# A nanobody interface with a phage gp6-like head-tail connector protein

The target, a phage gp6-like head-tail connector protein, has the sequence: MAITLDEMKKYLRVDFTDDDALIEKLMSEAKNRCLDILRIEADKKATLDTSSISNFDMALMYCVAYTYEHREDCDYKSLNLTLRALLYADREARF

The starting nanobody has the sequence: QVKLEESGGGSVQAGGSLRLSCAASGHLSNSLGTGWFRQVPGKEREGVARIIPSYSITWYADSVRDRFTISQDNAKNTVYLQMNSLKLEDTAIYYCTLLLILSIENDEVEIVWGQGTQVTVSS

The predicted pose of the binder on its target:
Amino acid sequence: MAITLDEMKKYLRVDFTDDDALIEKLMSEAKNRCLDILRIEADKKATLDTSSISNFDMALMYCVAYTYEHREDCDYKSLNLTLRALLYADREARF
Amino acid sequence: QVKLEESGGGSVQAGGSLRLSCAASGHLSNSLGTGWFRQVPGKEREGVARIIPSYSITWYADSVRDRFTISQDNAKNTVYLQMNSLKLEDTAIYYCTLLLILSIENDEVEIVWGQGTQVTVSS
């Protein structure tokens, strides 16, 4: 189920329209980032029966919230590791 | 180091409710969030619900949406799964999990699993 701008704004607790274009851009960028991560991790196959689409919305919301809050100081390495962990929660290898 | 203790499982009649708890202890400074998985013997584990306390993100499997609620008490390092309107097909061993970032520099994460708690729903 695709998340809408209004749903994302409720999640971000934003009740004004000044940032609508920014949030839409961040949503598009988050989608691409999560898709890139899923391609890398697809070969490792999750043991969870993944409707990865459901996990996709959770990771997308995290990514948008993080990048909205850290627009000028985003730590992309930490973000990508977090998104990978969220998208493959039961498959993260230790070390 | 990090340990998870589940509680609250048991037997209940269909239509009833149970509340599972998962208490975490140890070095929790880099935790990303917790979730619940369940496993019916002979089948693969499946995700039930997840919560990421940063930004209050929750997720539910379609089979439990609107019946189960995950929540967290950060002061107690405890995650709860409120299970309402229980059905026979909810019978399973329920496992709590915790995601940890061990090292950003080395791309290391860990998933900690609890021992599991049995939930049995009868007619």

The site is largely helical. It includes target Tyr11, a stretch from Met58 to Glu69 and another from Lys77 to Asp90, flanked by loop residues such as Asn55 and Phe95. Both chains are numbered sequentially, without an antibody numbering scheme. All structures and binding effects described here are computed, and none is measured. Each mutant is made from, and compared with, the best design so far, called the template.

## CDR2 and the flanking loops

The mutant p.Asn30Arg + p.Arg50Lys + p.Asp107Glu has stronger predicted binding and becomes the template. In CDR2, Lys50 keeps arginine's hydrogen bond to target Asn55 and its contact with Met58, and adds a salt bridge to Asp90. In CDR3, Glu107 forms a salt bridge with target Arg84, where the shorter aspartate made a backbone hydrogen bond. Position 30 in CDR1 makes no stable contact either way. The new charge pairs plausibly explain the gain, though neither is tested alone.

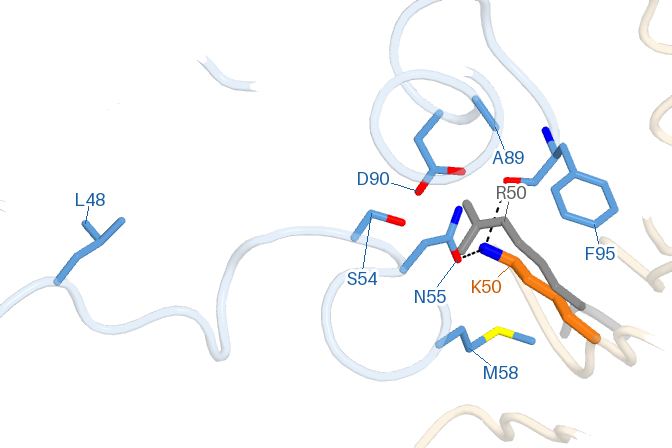
The p.Arg50Lys site, with the old side chain gray, the new one orange and target residues, including Asn55, Met58 and Asp90, blue. Throughout, dashed lines are the polar contacts of just the one model drawn; the text goes by what most predictions agree on, which may be fewer bonds.

With p.Thr34Met + p.Lys50Arg + p.Ile104Val, predicted binding is reduced, and the template stands. Arg50 still lies against target Met58 but loses the bonds to Asn55 and Asp90, the likeliest cost. Val104 in CDR3 keeps target Lys77 and Leu81 while giving up Ser78. Neither residue at position 34 engages the target consistently.

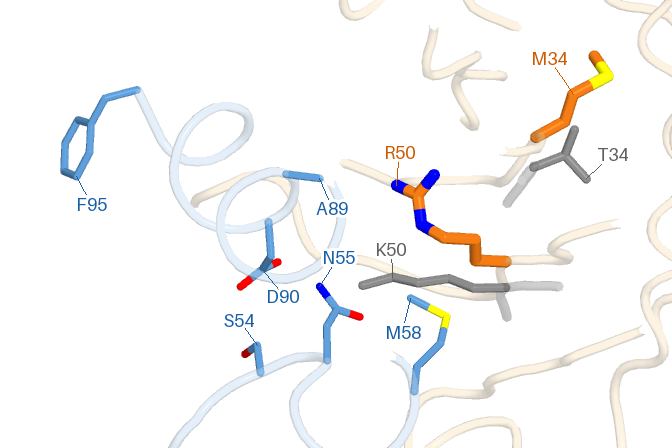
The p.Lys50Arg and p.Thr34Met replacements, with target Asn55, Met58 and Asp90.

The single replacement p.Tyr55Leu is predicted to be strongly deleterious and is discarded. The template's CDR2 tyrosine rests against target Tyr62, Ala65, Tyr66 and Glu69. The mutant cannot be placed reliably, so its contacts are unknown, but leucine presumably cannot substitute for a broad ring with a polar tip.

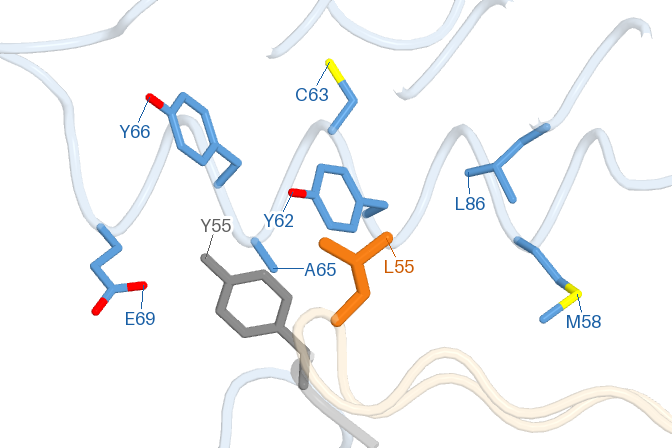
The p.Tyr55Leu mutant laid onto the template's pose, with target Tyr62, Ala65, Tyr66 and Glu69.

The pair p.Leu32Ile + p.Ile104Val ranks better and is carried forward. In CDR1, Ile32 retains leucine's contact with target Thr82 and also reaches Leu86. The smaller Val104 stays on target Lys77 and Ser78 but leaves Leu81, while binder Ile111 gains a contact with target Arg94. The added hydrophobic packing at position 32 is a plausible source of the improvement.

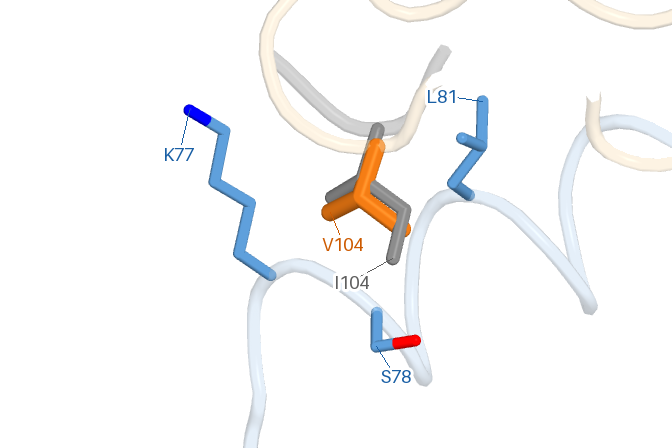
The p.Ile104Val site, with target Lys77, Ser78 and Leu81.

The modelled interaction gets much weaker with p.Lys50Leu, which is rejected. In this template, Lys50 hydrogen-bonds to target Asn55 and the Phe95 backbone, and touches Met58 and Phe95. Leucine retains only Met58, and the nanobody shifts, losing CDR1 contacts with target Ser78 and Leu86. Lysine's amino group seems to help fix the pose.

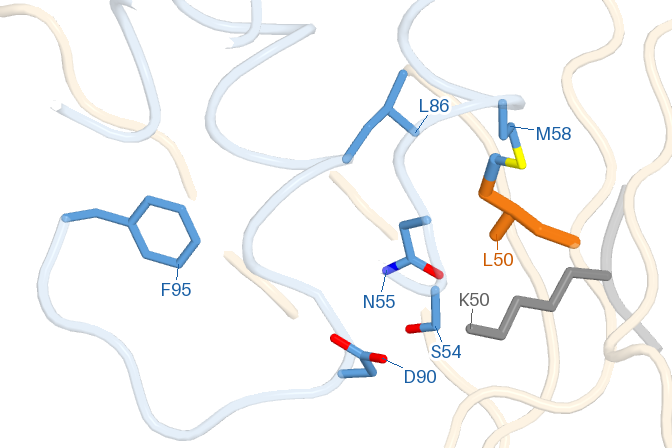
The p.Lys50Leu site, with target Asn55, Met58, Asp90 and Phe95.

## The central helical surface

Predicted binding is improved by p.Ile111Arg, giving a new template. Isoleucine at this CDR3 position merely touches target Arg94. Arginine lies against Ala89, hydrogen-bonds to its backbone and forms a salt bridge with Asp90. Binder Phe37 and Lys50 lose their contacts with target Phe95, and both now meet Asp90. A long cationic side chain appears well matched to this acidic helix end.

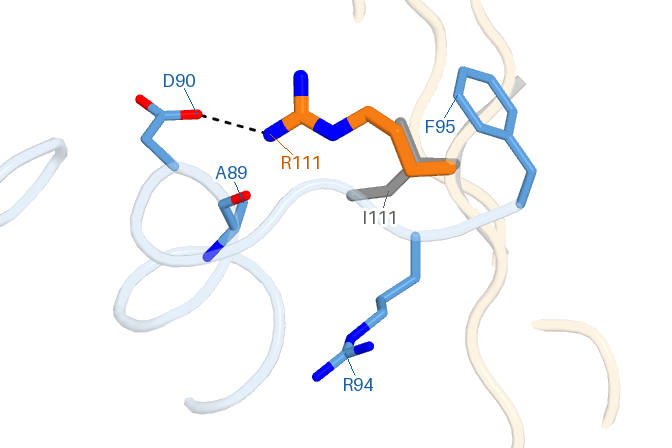
The p.Ile111Arg site, with target Ala89, Asp90 and Arg94.

The reversion p.Ile32Leu ranks worse, so isoleucine stays. Leucine keeps target Thr82 but loses Leu86. Because the two side chains are isomers, this isolated change points to shape, and supports a contribution from Ile32 to the earlier gain.

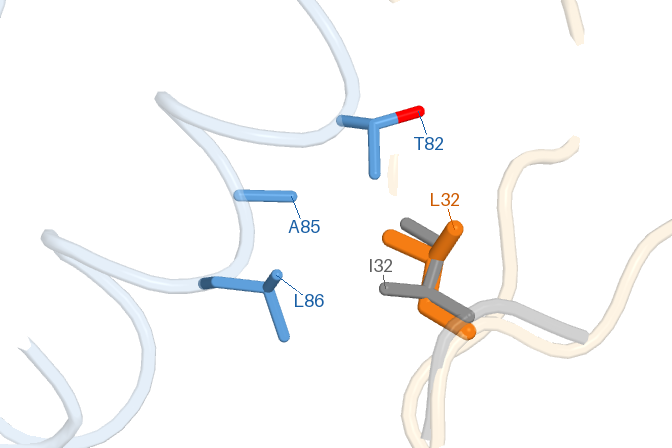
The p.Ile32Leu site, with target Thr82, Ala85 and Leu86.

Predicted binding is far weaker for p.Ile57His, and the template is kept. Ile57 in CDR2 sits among target Tyr11, Met58, Met61 and Tyr62. Histidine keeps the first three but loses Tyr62, and binder Ile32 loses target Leu86. A flat, polar imidazole probably suits this hydrophobic patch poorly.

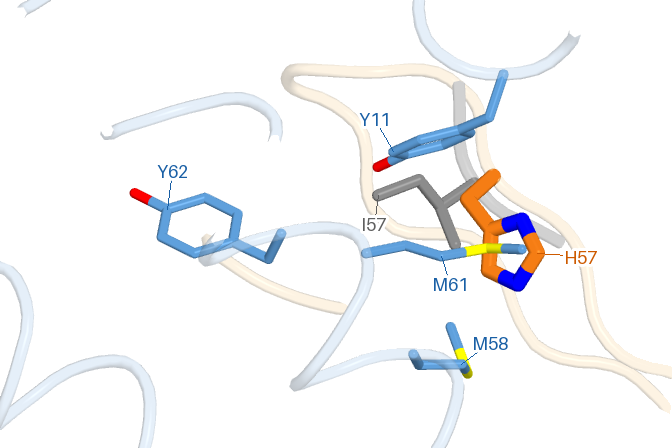
The p.Ile57His site, with target Tyr11, Met58, Met61 and Tyr62.

The mutant p.Thr58Leu + p.Leu99Ile + p.Ile101Trp ranks far worse and is dropped. In CDR3, Leu99 covers target Ala85, Leu86 and Ala89, whereas isoleucine only grazes Ala89. Trp101 touches target Leu81, as isoleucine did, and binder position 58 goes from marginal contact to nothing stable. Binder Val104 also leaves target Lys77 and Ser78, and Ile32 leaves Thr82. The altered branching and bulk may together unsettle CDR3 on the helix.

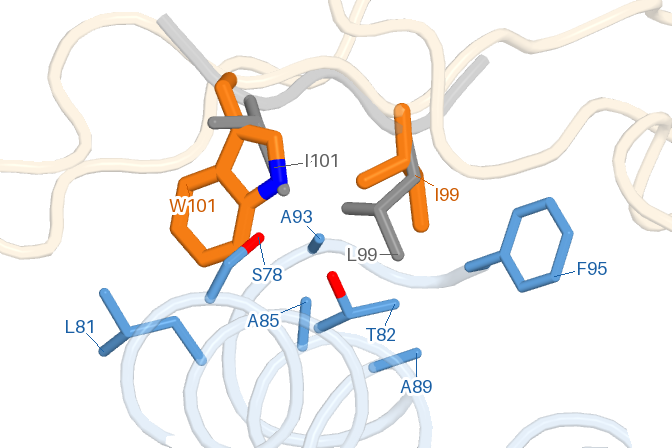
The p.Leu99Ile and p.Ile101Trp replacements, with target Leu81, Thr82, Ala85 and Ala89.

For p.Ile32Pro + p.Ser103Arg + p.Glu107Lys, predicted binding is essentially unchanged, and the template remains. Pro32 trades target Thr82 and Leu86 for Ala85. Lys107 gives up the salt bridge to target Arg84 and lies against Leu81, while position 103 loses its faint contact with Leu81. The contacts do not explain this tolerance, but neither the Ile32 packing nor the Glu107 bridge appears indispensable.

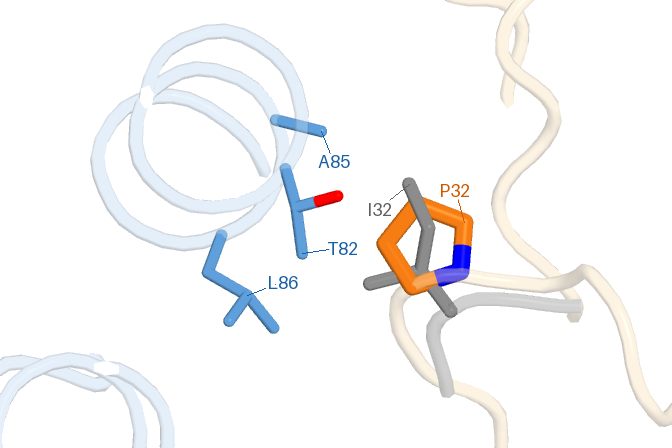
The p.Ile32Pro site, with target Thr82, Ala85 and Leu86.

The pair p.Arg30Lys + p.Ser103Asn is predicted to be about neutral and is not adopted. Arg30 hydrogen-bonds to target Ser78 in this template, and lysine, another long donor, does the same. Asn103, like serine, only brushes target Leu81.

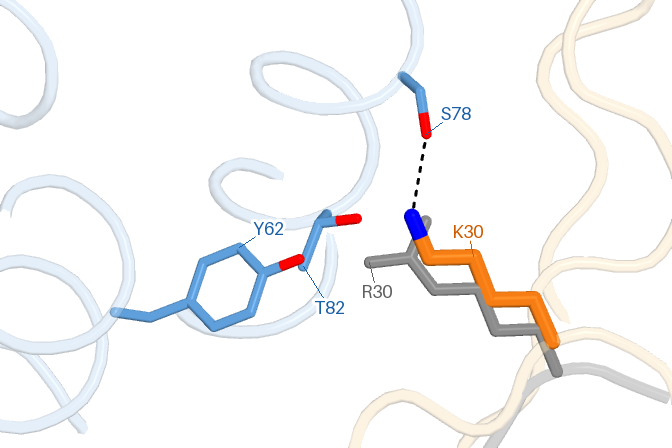
The p.Arg30Lys site, with target Tyr62, Ser78 and Thr82.

## The aromatic patch and the Asp90 region

The modelled interaction gets weaker with p.Arg30Leu + p.Tyr55Arg + p.Leu99Ile, leaving the template in place. Leu30 has no donor for target Ser78, and Ile99 again makes only faint contacts. Binder Arg55 exchanges tyrosine's hydrogen bond to target Glu69 for a salt bridge and keeps Tyr62 and Ala65, but loses Tyr66. The new charge pair apparently fails to offset the combined losses.

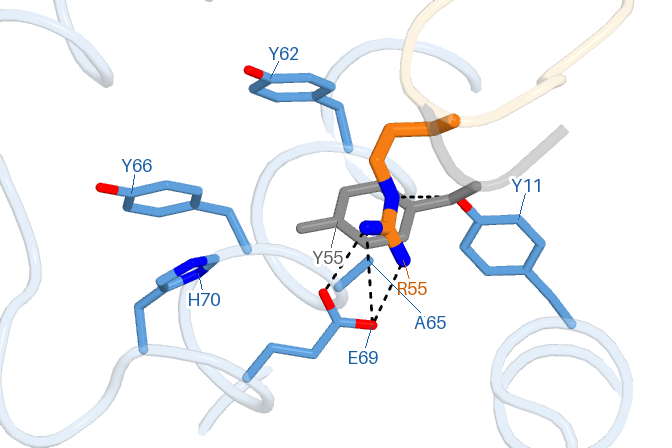
The p.Tyr55Arg site, with target Tyr62, Ala65, Tyr66 and Glu69.

The combination p.Ile52Leu + p.Ile101Met + p.Arg111Lys is predicted to be deleterious and is set aside. Leu52 in CDR2 preserves contacts with target Met58, Tyr62 and Leu86, and Met101 adds Thr82 to Leu81. Lys111, however, leaves target Ala89 and Asp90 for Ala93 and Arg94, and binder Lys50 also loses its bridge. The loss of both salt bridges to Asp90 is the likeliest cause, suggesting that charge alone is insufficient at position 111.

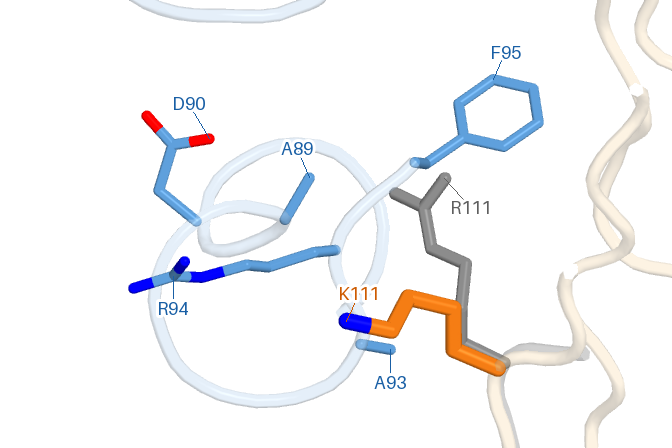
The p.Arg111Lys site, with target Ala89, Asp90, Ala93 and Arg94.

With p.Lys50Arg + p.Ser54Ala + p.Arg111Thr, predicted binding is greatly reduced, and the template holds. Arg50 contacts target Asn55 and Met58 but does not pair with Asp90. Thr111 hydrogen-bonds to target Glu92 instead of engaging Ala89 and Asp90. Position 54 scarcely touches target Tyr62 either way, and binder Tyr55 loses its bond to Glu69. Once more, a loss accompanies the removal of both Asp90 bridges.

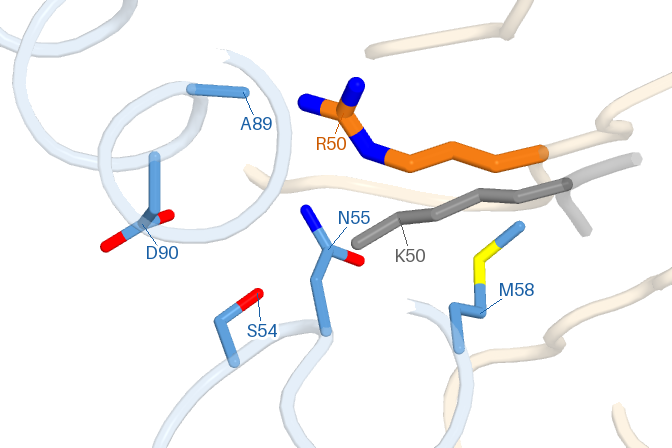
The p.Lys50Arg site, with target Asn55, Met58 and Asp90.

Predicted binding is weaker for p.Arg30Asn + p.Ile52Val + p.Tyr55Lys, which is not retained. Asn30 loses the bond to target Ser78, and the shorter Val52 keeps Tyr62 but loses Met58 and Leu86. Binder Lys55 preserves much of tyrosine's packing, forms a salt bridge with target Glu69 and makes a backbone hydrogen bond with Tyr11. The cost may therefore lie as much at positions 30 and 52 as at 55.

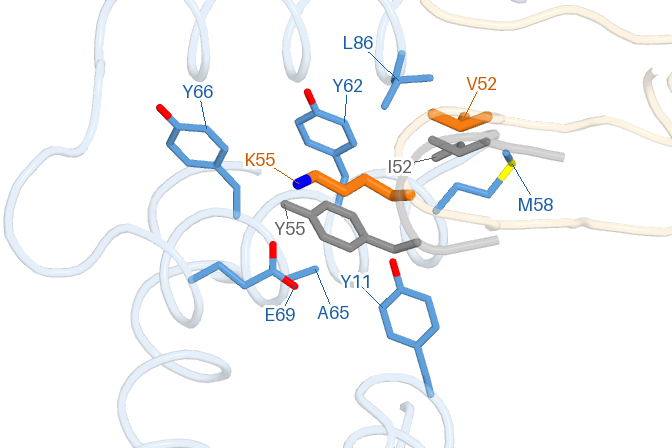
The p.Tyr55Lys and p.Ile52Val replacements, with target Met58, Tyr62, Glu69 and Leu86.

The modelled interaction gets stronger with p.Gly33Met + p.Leu100Gln, which becomes the template. Gly33 in CDR1 makes no stable contact, whereas methionine reaches target Asn55, Met58 and Leu86. Position 100 stays off the interface, and binder Arg111 gives up its packing against target Ala89. A flexible, nonpolar side chain filling the space between two target helices probably explains the gain, although Gln100 could contribute indirectly.

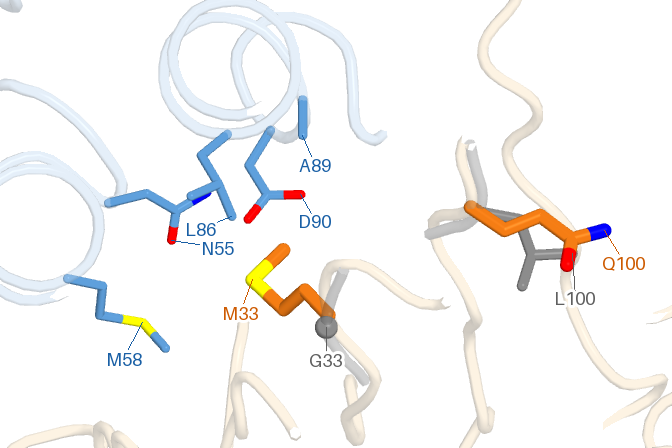
The p.Gly33Met and p.Leu100Gln replacements, with target Asn55, Met58 and Leu86.

The mutant p.Met33Ala + p.Ile51Arg + p.Tyr55Asn ranks much worse and is rejected. Ala33 retains only a trace of contact with target Leu86, and position 51 remains marginal to Met58. The binder's new Asn55 hydrogen-bonds to target Tyr11 but abandons Tyr62, Ala65, Tyr66 and Glu69. Binder Arg30 also loses its bonds to target Ser78 and Thr82. Shrinking two well-packed side chains at once likely accounts for the decline.

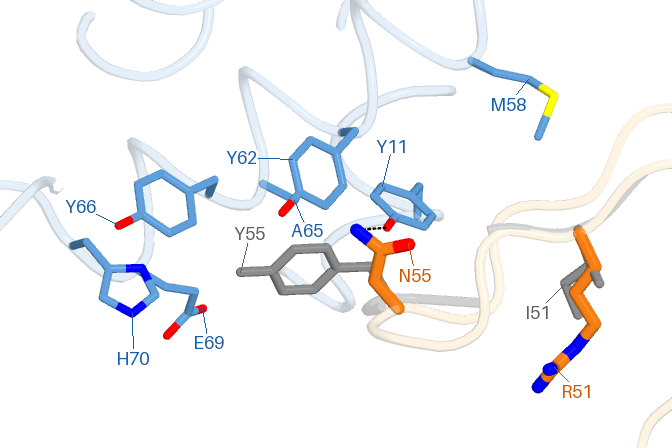
The p.Tyr55Asn and p.Ile51Arg replacements, with target Tyr11, Tyr62, Tyr66 and Glu69.

## The preferred interface

The best design carries p.Asn30Arg + p.Leu32Ile + p.Gly33Met + p.Arg50Lys + p.Leu100Gln + p.Ile104Val + p.Asp107Glu + p.Ile111Arg. Its predicted binding is far stronger than that of the starting nanobody, and its interface is modelled with confidence.

Its sequence is: QVKLEESGGGSVQAGGSLRLSCAASGHLSRSIMTGWFRQVPGKEREGVAKIIPSYSITWYADSVRDRFTISQDNAKNTVYLQMNSLKLEDTAIYYCTLLQILSVENEEVERVWGQGTQVTVSS

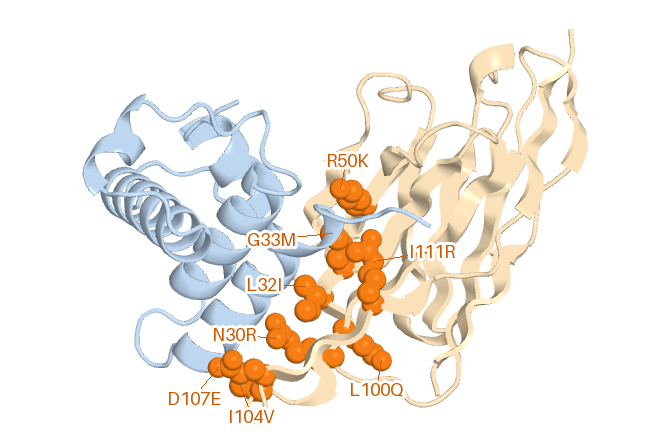
The final complex, with the target pale blue, the nanobody pale orange and side chains that differ from the start shown as orange spheres.

The predictions favor a closely fitted hydrophobic core. Binder Ile32, Met33, Ile52 and Ile57 cover the surface around target Met58, Tyr62 and Leu86, while Leu99 and Ile101 follow the helix from Leu81 to Ala89. Binder Tyr55 supplies a ring against target Tyr62, Ala65 and Tyr66, and a hydroxyl for Glu69.

Around this core, the predictions favor lysine at binder position 50 and arginine at 111, both paired with target Asp90, and a long hydrogen-bond donor at 30 for target Ser78. The Glu107 bridge to target Arg84 appears more negotiable, as does position 103.

The clearest things to avoid, each tested alone, are leucine at binder positions 50 or 55, histidine at 57 and, less severely, leucine at 32. Combined mutants also argue against small side chains at 33, 52 or 55, isoleucine at 99, and swapping lysine and arginine at 50 or 111.